Substitutions in a minibinder against a Mycoplasmatota PTS system protein

An exposed methionine on a β-strand marks the binding site of this target, a PTS system protein from Mycoplasmatota, or possibly one domain of it. All structures and binding outcomes described here are computed predictions and have not been measured.

Target sequence: MTKKDKFNLVLLTIFTFGFCWLHWHLQNKKRKNIILGKKDLNISDAKSDELISLLGGVDNIISLSAKGSKLIVEVSDKNIVNVNQIKSKKIASGIMISTSKITLIMGEQAHSYAQKFNK

Starting binder, 93 residues: GKYYLYFFDKDGKILEIYYPYDDDGKIPENFHRSFVDNVKDKKKKKKMEKLIDEIISKAKKLAKDKSLSEDEIEDKMDEIMDIFEELYFVVNN

This is the structural model for those sequences.
Amino acid sequence: MTKKDKFNLVLLTIFTFGFCWLHWHLQNKKRKNIILGKKDLNISDAKSDELISLLGGVDNIISLSAKGSKLIVEVSDKNIVNVNQIKSKKIASGIMISTSKITLIMGEQAHSYAQKFNK
Amino acid sequence: GKYYLYFFDKDGKILEIYYPYDDDGKIPENFHRSFVDNVKDKKKKKKMEKLIDEIISKAKKLAKDKSLSEDEIEDKMDEIMDIFEELYFVVNN
């Protein structure tokens, strides 16, 4: 290997490592901010009312909280939850439905919905 | 360009069967593969495939294990949702 090739290899290594570290740092900061609820997004009254209606109305909602990128909703009757419209309107990237709990993966908006619901 | 994986997909059964005793492990692999096939970043694509395979494997095991209580099933489904959350971060970063 020539001296030029060794020099270019060193530069490429430093550049690649620095980019990987910066990428990891930015991703970790974004993930941490979502988990800690530091990035607040304004959710309009209309968007909040829409989700509440799709969850079966305010009387069907026992609790609504956020954890990380997930909105966790305890409901009285899961059968009146309009899962098909939540899916078709792309309100969430993932939905889990159990006996009385609905978990919606929606990213940073989860904390905004929980904050608005809980006032 | 974000890839949104609908873990309930076009069948909706994977999520509507959170007690997967009713879905003999019939998770449509080809549906989620089409979303992943369009991913250009090879490292991102491989990570997404790994997470999707893990979700499917755990869901199939959960569907076959008839000895679990309702609380244990919900705990296992929560574990799967943590993997879905990781997939969400991979898709959106």
């Amino acid at each position: 290997m020539t001296k030029k090739d060794k020099f270019n290899l060193v530069l490429l290594t430093i550049f690649t490592f620095g980019f990987c570290w910066l990428h990891w740092h930015l991703q970790n900061k974004k993930r941490k901010n979502i988990i800690l609820g530091k990035k607040d997004l304004n959710i309009s009254d209309a968007k909040s009312d829409e989700l509440i209606s799709l969850l079966g109305g305010v009387d069907n909602i026992i609790s609504l909280s956020a954890k990380g990128s997930k909105l966790i909703v305890e409901v009285s009757d899961k059968n009146i939850v309009n899962v098909n419209q939540i899916k078709s309107k792309k309100i969430a990237s993932g939905i889990m439905i159990s006996t009385s709990k609905i978990t919606l993966i929606m990213g940073e908006q989860a904390h905004s919905y929980a904050q608005k619901f809980n006032k | 360009g974000k890839y949104y994986l609908y873990f309930f997909d076009k069948d909706g059964k994977i999520l509507e069967i959170y007690y997967p005793y009713d879905d003999d492990g019939k998770i449509p692999e080809n549906f989620h593969r089409s979303f992943v096939d369009n991913v250009k970043d090879k490292k991102k694509k491989k990570k997404m495939e790994k997470l999707i395979d893990e979700i499917i494997s755990k869901a199939k095991k959960l569907a076959k294990d008839k000895s679990l209580s309702e609380d244990e099933i919900e705990d296992k489904m929560d574990e799967i949702m943590d993997i879905f959350e990781e997939l969400y971060f991979v898709v959106n970063n």

That methionine, target Met96, initially lies against Met77 and Met81 in helix 3 of the binder. From the same helix, Glu74 and Asp78 pair with target Lys101, and Asp82 and Glu85 with target Lys70, while Phe84 and Tyr88 rest on target Ile105. Each candidate adds binder substitutions to the best design so far, the incumbent, and is compared with it.

1. The candidate combines p.Tyr18Ala and p.Glu85Lys. Tyr18, in strand 2, has no stable target contact; Glu85 hydrogen-bonds to target Ser69 and forms a salt bridge with Lys70. The pair is predicted to be detrimental to binding and is dropped. No reliable bound structure emerges. Lysine facing lysine could be repulsive, although removing the aromatic ring may also weaken the binder's fold.

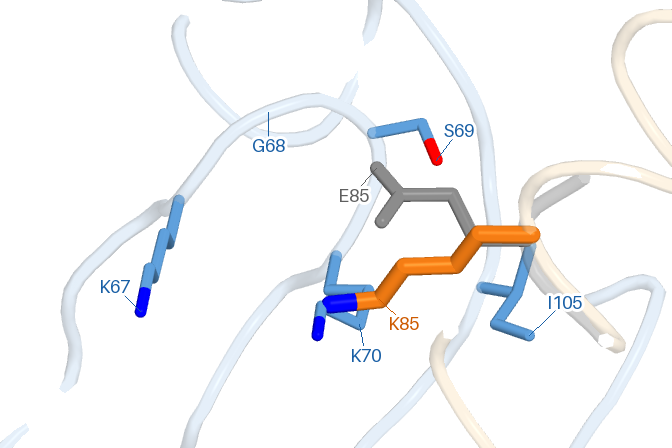
Binder p.Glu85Lys near target Ser69 and Lys70, with the old side chain gray, the new one orange and target residues blue. Only one of the repeated predictions is pictured each time, with dashes for its possible hydrogen bonds; the text goes by what most predictions agree on, which may be fewer bonds.

2. p.Asp37Glu lengthens a helix 1 residue that makes no lasting target contact. The computed verdict is essentially unchanged binding, and the incumbent stays. Glu37 does not engage the target either. The binder shifts, gaining contacts with target Lys78, Ser98 and Thr99 while Phe84 leaves Ile105.

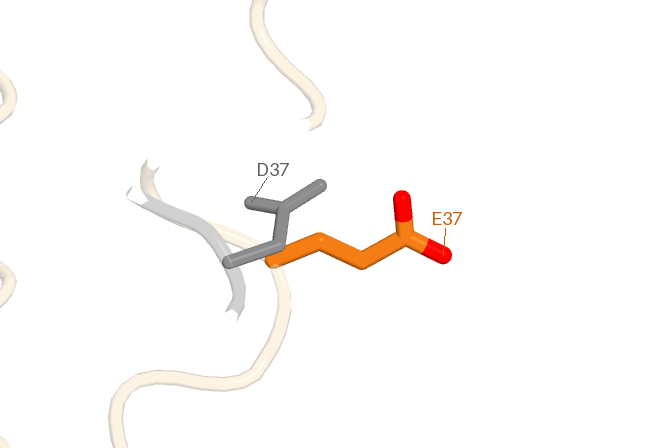
Binder p.Asp37Glu, with no target residue close enough to draw.

3. p.Glu74Thr replaces a helix 3 glutamate that hydrogen-bonds to target Ser98 and pairs with Lys101. Calculations indicate that it favors complex formation, and it is carried forward. Thr74 only grazes those residues, the binder moves, and Glu85 loses a hydrogen bond to target Ser69. These losses do not explain the gain.

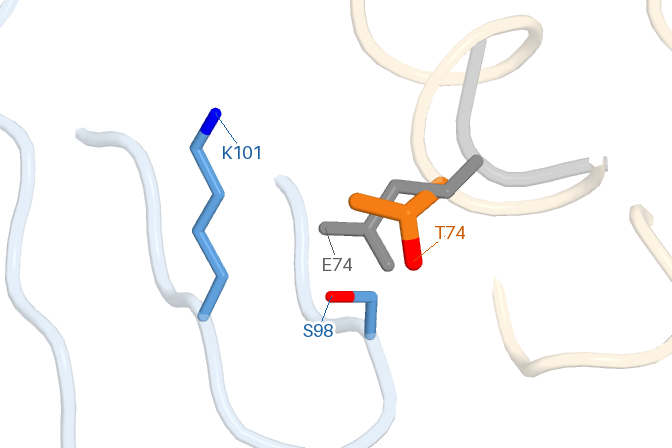
Binder p.Glu74Thr beside target Ser98 and Lys101.

4. p.Asp24Glu alters a loop residue without steady target contacts, and p.Asp78Glu alters the helix 3 partner of target Lys101. Together they make for a worse predicted binder and are discarded. The complex cannot be modelled with confidence. Both charges are preserved, so side-chain length may matter at either position.

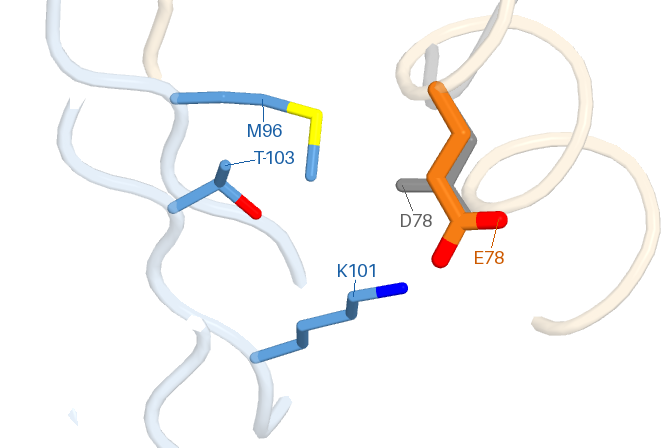
Binder p.Asp78Glu near target Met96, Lys101 and Thr103.

5. p.Phe8Glu changes a strand 1 residue with no persistent target contact. It is expected to benefit binding and joins the incumbent. Glu8 forms a salt bridge with target Lys90 and a backbone hydrogen bond with Ser93. Binder Tyr4 and Glu85 gain hydrogen bonds to target Lys87 and Ser69, respectively, while Phe84 leaves Ile105. The charge pair plausibly secures this end of the strand against the target's sheet.

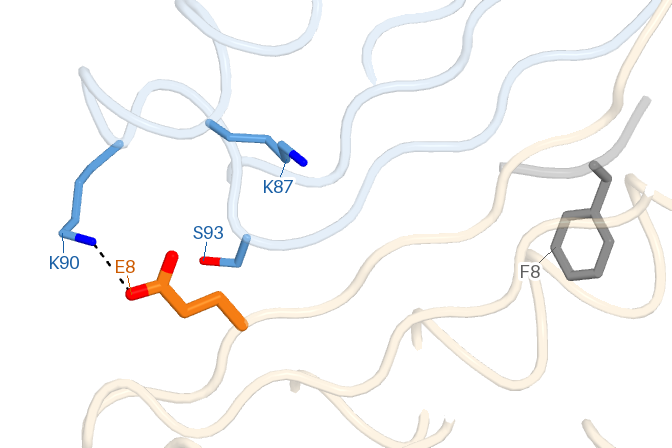
Binder p.Phe8Glu with target Lys87, Lys90 and Ser93.

6. p.Gly1Asn changes the N-terminal residue, which brushes target Lys78, and p.Leu5Val shortens a strand 1 side chain resting on Met96. The predicted verdict is greatly reduced binding, so neither is kept. The binder shifts, with Asn1 skimming target Thr99 and Val5 still on Met96. Valine may cover the methionine less well, but the two effects cannot be separated.

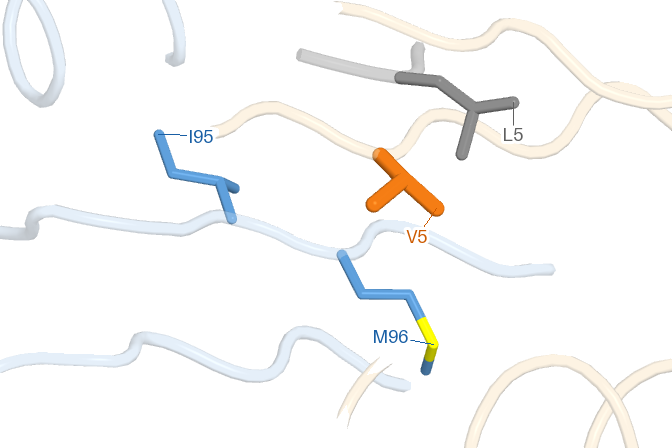
Binder p.Leu5Val beside target Ile95 and Met96.

7. p.Tyr6Glu replaces a strand 1 residue that lies against target Lys87 and Ile95 and pairs with the Ile95 backbone. Calculations indicate that it disfavors complex formation, and the incumbent stands. Glu6 gains a salt bridge with Lys87, but both Ile95 contacts disappear as the binder moves, as does the Tyr4 hydrogen bond to Lys87. The charge pair apparently cannot replace the ring's packing and the strand pairing.

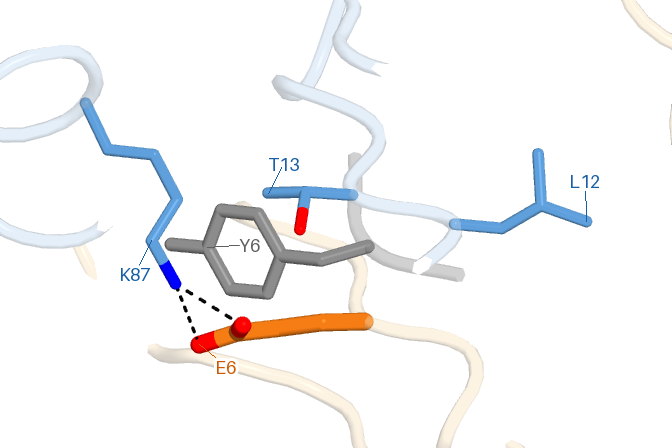
Binder p.Tyr6Glu with target Leu12, Thr13 and Lys87.

8. The candidate carries p.Tyr4Asp and p.Phe89Trp. Tyr4, in strand 1, contacts target Val83 and Ile97, hydrogen-bonds to Lys87 and pairs with the Ile97 backbone; Phe89, in helix 3, rests on Ser69. The substitutions make for a much worse predicted binder and are rejected. No dependable docking results. Aspartate is a poor strand former and ill suited to nonpolar neighbors, though the bulkier tryptophan may contribute.

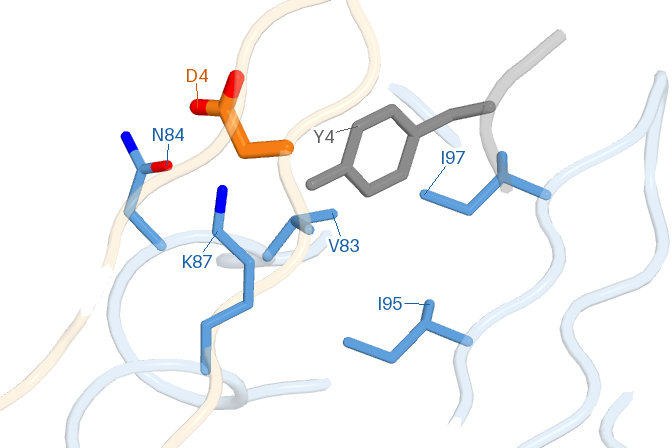
Binder p.Tyr4Asp near target Val83, Lys87, Ile95 and Ile97.

9. p.Tyr4Asp is now combined with p.Asp78Asn and p.Glu85Ser, which remove helix 3 acids paired with target Lys101 and Lys70; Glu85 also bonds to Ser69. The set is predicted to be highly detrimental to binding and is not retained. The binder's placement is again uncertain. Losing two salt bridges and the Tyr4 ring offers several possible causes, none isolated.

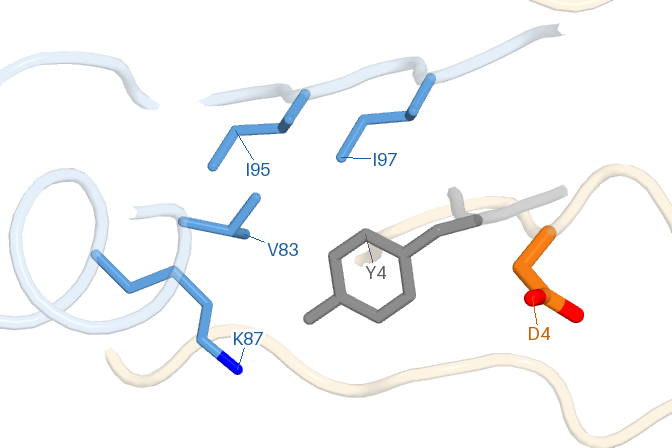
Binder p.Tyr4Asp with target Val83, Lys87, Ile95 and Ile97.

10. p.Lys10Glu reverses the charge of a loop residue with no sustained target contact. The computed verdict is sharply reduced binding, and Lys10 stays. Glu10 also finds no partner, and the binder shifts. Direct contacts do not account for so large an effect.

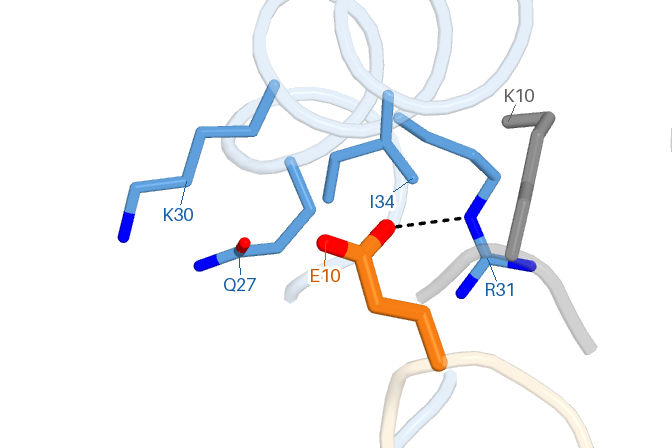
Binder p.Lys10Glu with target Gln27, Lys30, Arg31 and Ile34.

11. p.Lys45Arg exchanges basic residues at a helix 2 position outside the interface. Calculations indicate that it is roughly neutral toward complex formation, so the incumbent remains. The binder moves, but Arg45 keeps the charge and stays clear of the target, consistent with a small effect.

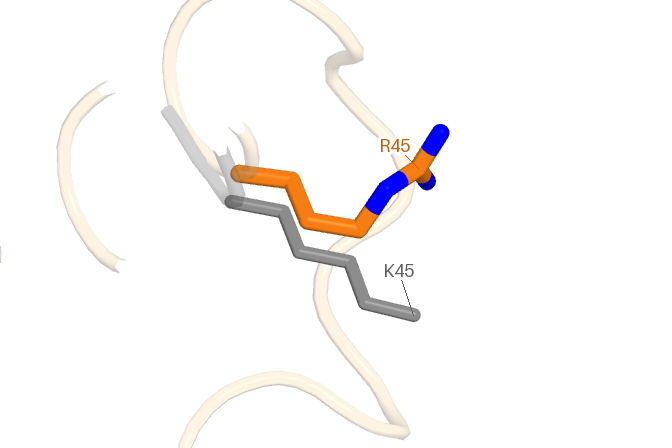
Binder p.Lys45Arg, with no target residue within drawing range.

12. p.Glu29Ile changes a noncontacting strand 3 residue, and p.Thr74Glu restores glutamate where threonine only grazes target Ser98 and Lys101. They make for a better predicted binder, and both are adopted. Glu74 recovers its hydrogen bond and salt bridge, Glu8 settles against target Ser93, and Ile29 remains outside the interface. Since removing Glu74 helped in candidate 3, either its value depends on context or the strand-favoring isoleucine supplies the gain.

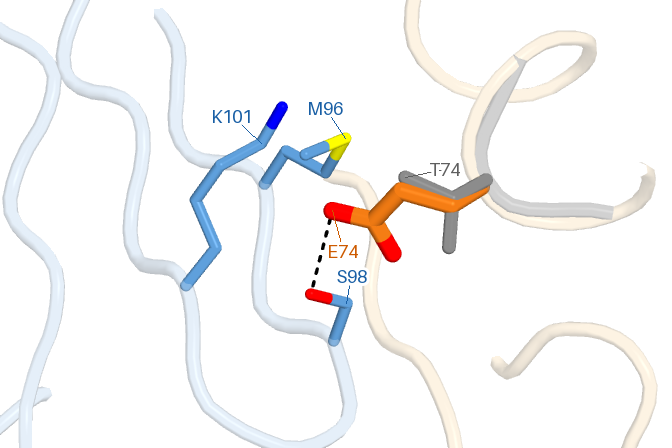
Binder p.Thr74Glu with target Met96, Ser98 and Lys101.

13. p.Ile14Ser in strand 2, p.Pro28Asn in a loop and p.Phe31Tyr in strand 3 alter residues without stable target contacts. They are expected to be detrimental to binding and are set aside. None of the replacements engages the target, and Glu8 loses its packing against target Ser93. Giving up a nonpolar side chain and a rigid proline might loosen the binder's sheet.

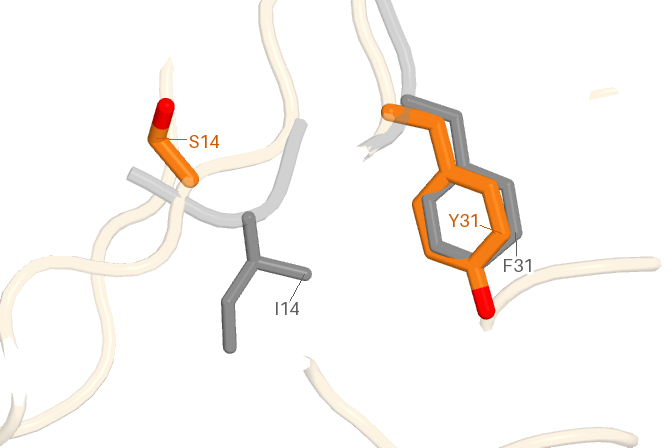
Binder p.Ile14Ser and p.Phe31Tyr, with no target residue near enough to show.

14. p.Asn30Glu in strand 3 accompanies p.Lys45Arg and p.Leu62Ile in helix 2, all at noncontacting positions. The predicted verdict is improved binding, and all three enter the incumbent. The new residues stay off the target, but Gly1 gains a backbone hydrogen bond to target Lys78 and Tyr4 packs against Ile95. The benefit appears indirect; p.Lys45Arg alone made little difference earlier.

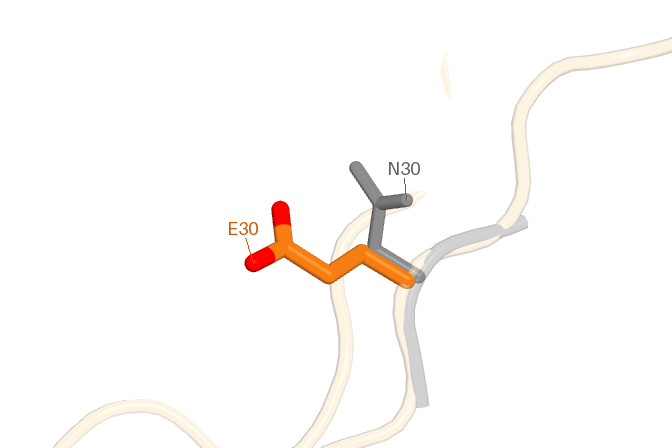
Binder p.Asn30Glu, with no target residue close enough to appear.

15. p.Met77Thr, p.Tyr88Thr and p.Phe89Gln all fall in helix 3. Met77 lies on target Met96, Tyr88 spans Ser69, Ser93, Ile105 and Gly107, and Phe89 lightly touches Ser69. Calculations indicate that the combination strongly disfavors complex formation, and it is dropped. No credible binding arrangement is found. The smaller, more polar side chains probably sacrifice packing, and two threonines may weaken the helix.

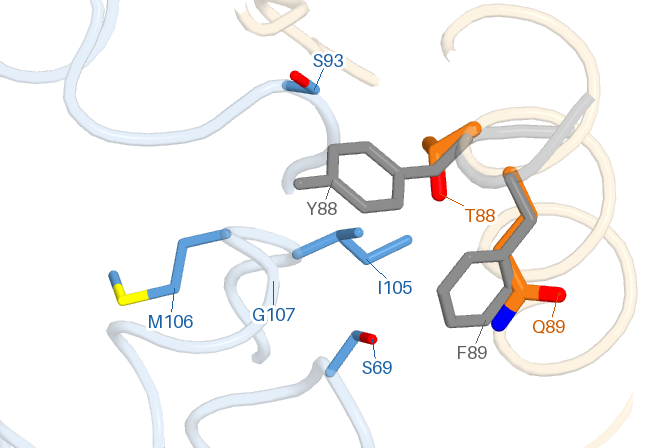
Binder p.Tyr88Thr and p.Phe89Gln near target Ser69, Ser93, Ile105 and Gly107.

16. p.Lys2His and p.Tyr6Ile alter strand 1, where Lys2 makes a backbone hydrogen bond to target Lys78 and Tyr6 contacts Lys87 and Ile95. They make for a worse predicted binder and are not kept. His2 makes only glancing contacts. Ile6 retains the backbone pairing and Lys87 contact but no longer packs against Ile95. Binder Gly1 loses its bond to Lys78, and Tyr4 its contacts with Lys87 and Ile95. As in candidate 7, the Tyr6 ring may be missed, although histidine could share responsibility.

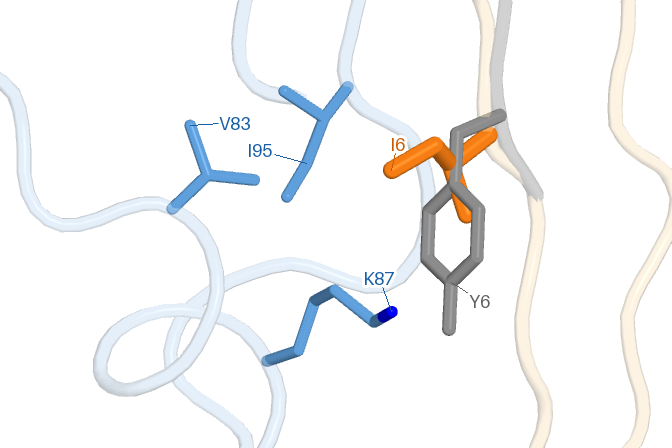
Binder p.Tyr6Ile with target Val83, Lys87 and Ile95.

17. p.Tyr19Leu in strand 2 and p.Phe35Leu in helix 1 replace aromatic residues lacking steady target contacts. They are predicted to benefit binding, and both are carried forward. Neither leucine engages the target. Binder Glu74 packs against target Ser98 but also approaches the like-charged target Glu74, and Gly1 loses its bond to Lys78. These mixed changes leave the gain unexplained; better internal packing is one possibility.

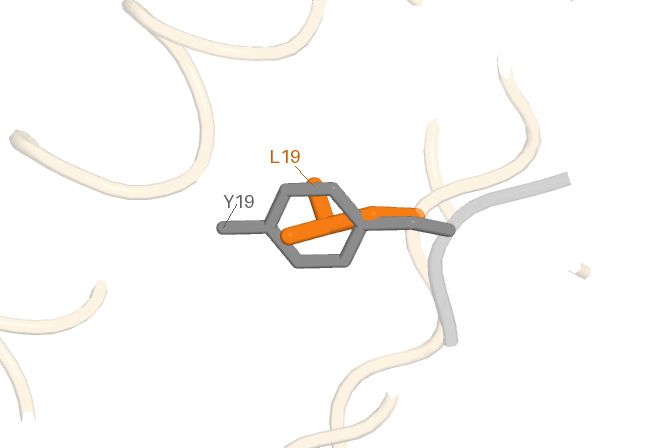
Binder p.Tyr19Leu, with no target residue near enough to draw.

18. p.Glu8Tyr replaces the strand 1 glutamate that pairs with target Lys90 and contacts Ser93. The computed verdict is greatly reduced binding, so Glu8 stays. Tyr8 keeps the backbone bond to Ser93 and lies against Lys90 without a salt bridge. Binder Phe84 regains target Ile105, while Tyr4 leaves Ile95 and Glu74 loses its packing against Ser98. Glutamate outperforms both aromatic residues tried here, suggesting that charge is the useful feature.

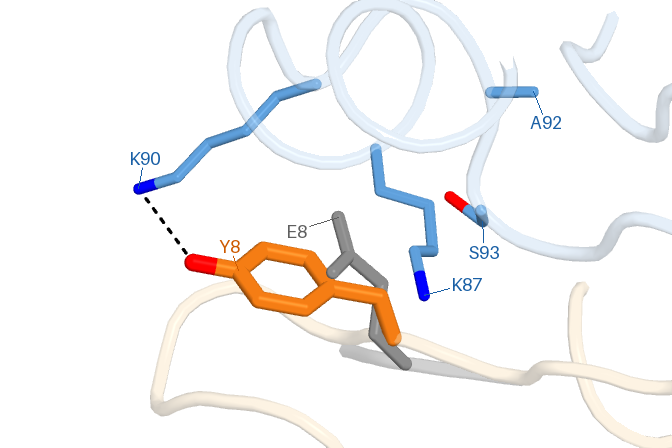
Binder p.Glu8Tyr with target Lys87, Lys90, Ala92 and Ser93.

The best design overall is candidate 17, which has a confidently modelled interface and is predicted to bind far better than the start. It carries p.Phe8Glu, p.Tyr19Leu, p.Glu29Ile, p.Asn30Glu, p.Phe35Leu, p.Lys45Arg and p.Leu62Ile.

Final sequence: GKYYLYFEDKDGKILEIYLPYDDDGKIPIEFHRSLVDNVKDKKKRKKMEKLIDEIISKAKKIAKDKSLSEDEIEDKMDEIMDIFEELYFVVNN

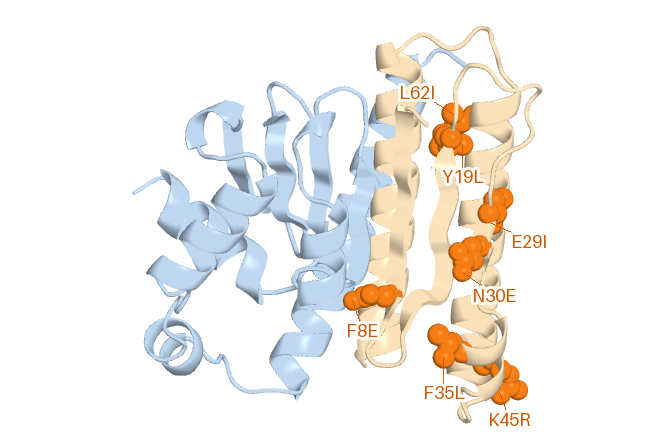
The final complex, with the target pale blue, the binder pale orange and side chains differing from the start as orange spheres.

Against this target, the predictions favor a binder strand that pairs with the backbone of Ser93, Ile95 and Ile97, with tyrosines at binder positions 4 and 6 covering the isoleucines and reaching Lys87. They favor nonpolar cover for target Met96 from Leu5, Met77 and Met81, and a large ring at position 88 over target Ile105.

Acids suit the surrounding target lysines. The clearest case is Glu8 with Lys90; the final model also pairs Glu16 with Lys87, Glu74 and Asp78 with Lys101, and Asp82 and Glu85 with Lys70. Position 74 is less settled, and Glu16, Met81 and Asp82 are never varied.

The predictions disfavor an aromatic residue at binder position 8, or glutamate at 6 or 10. Combinations that shrink the nonpolar contacts or remove Glu85 also fare poorly, though individual responsibility is unresolved. A new salt bridge appears worthwhile when it preserves strand pairing and packing, and positions outside the interface can still change predicted binding in either direction.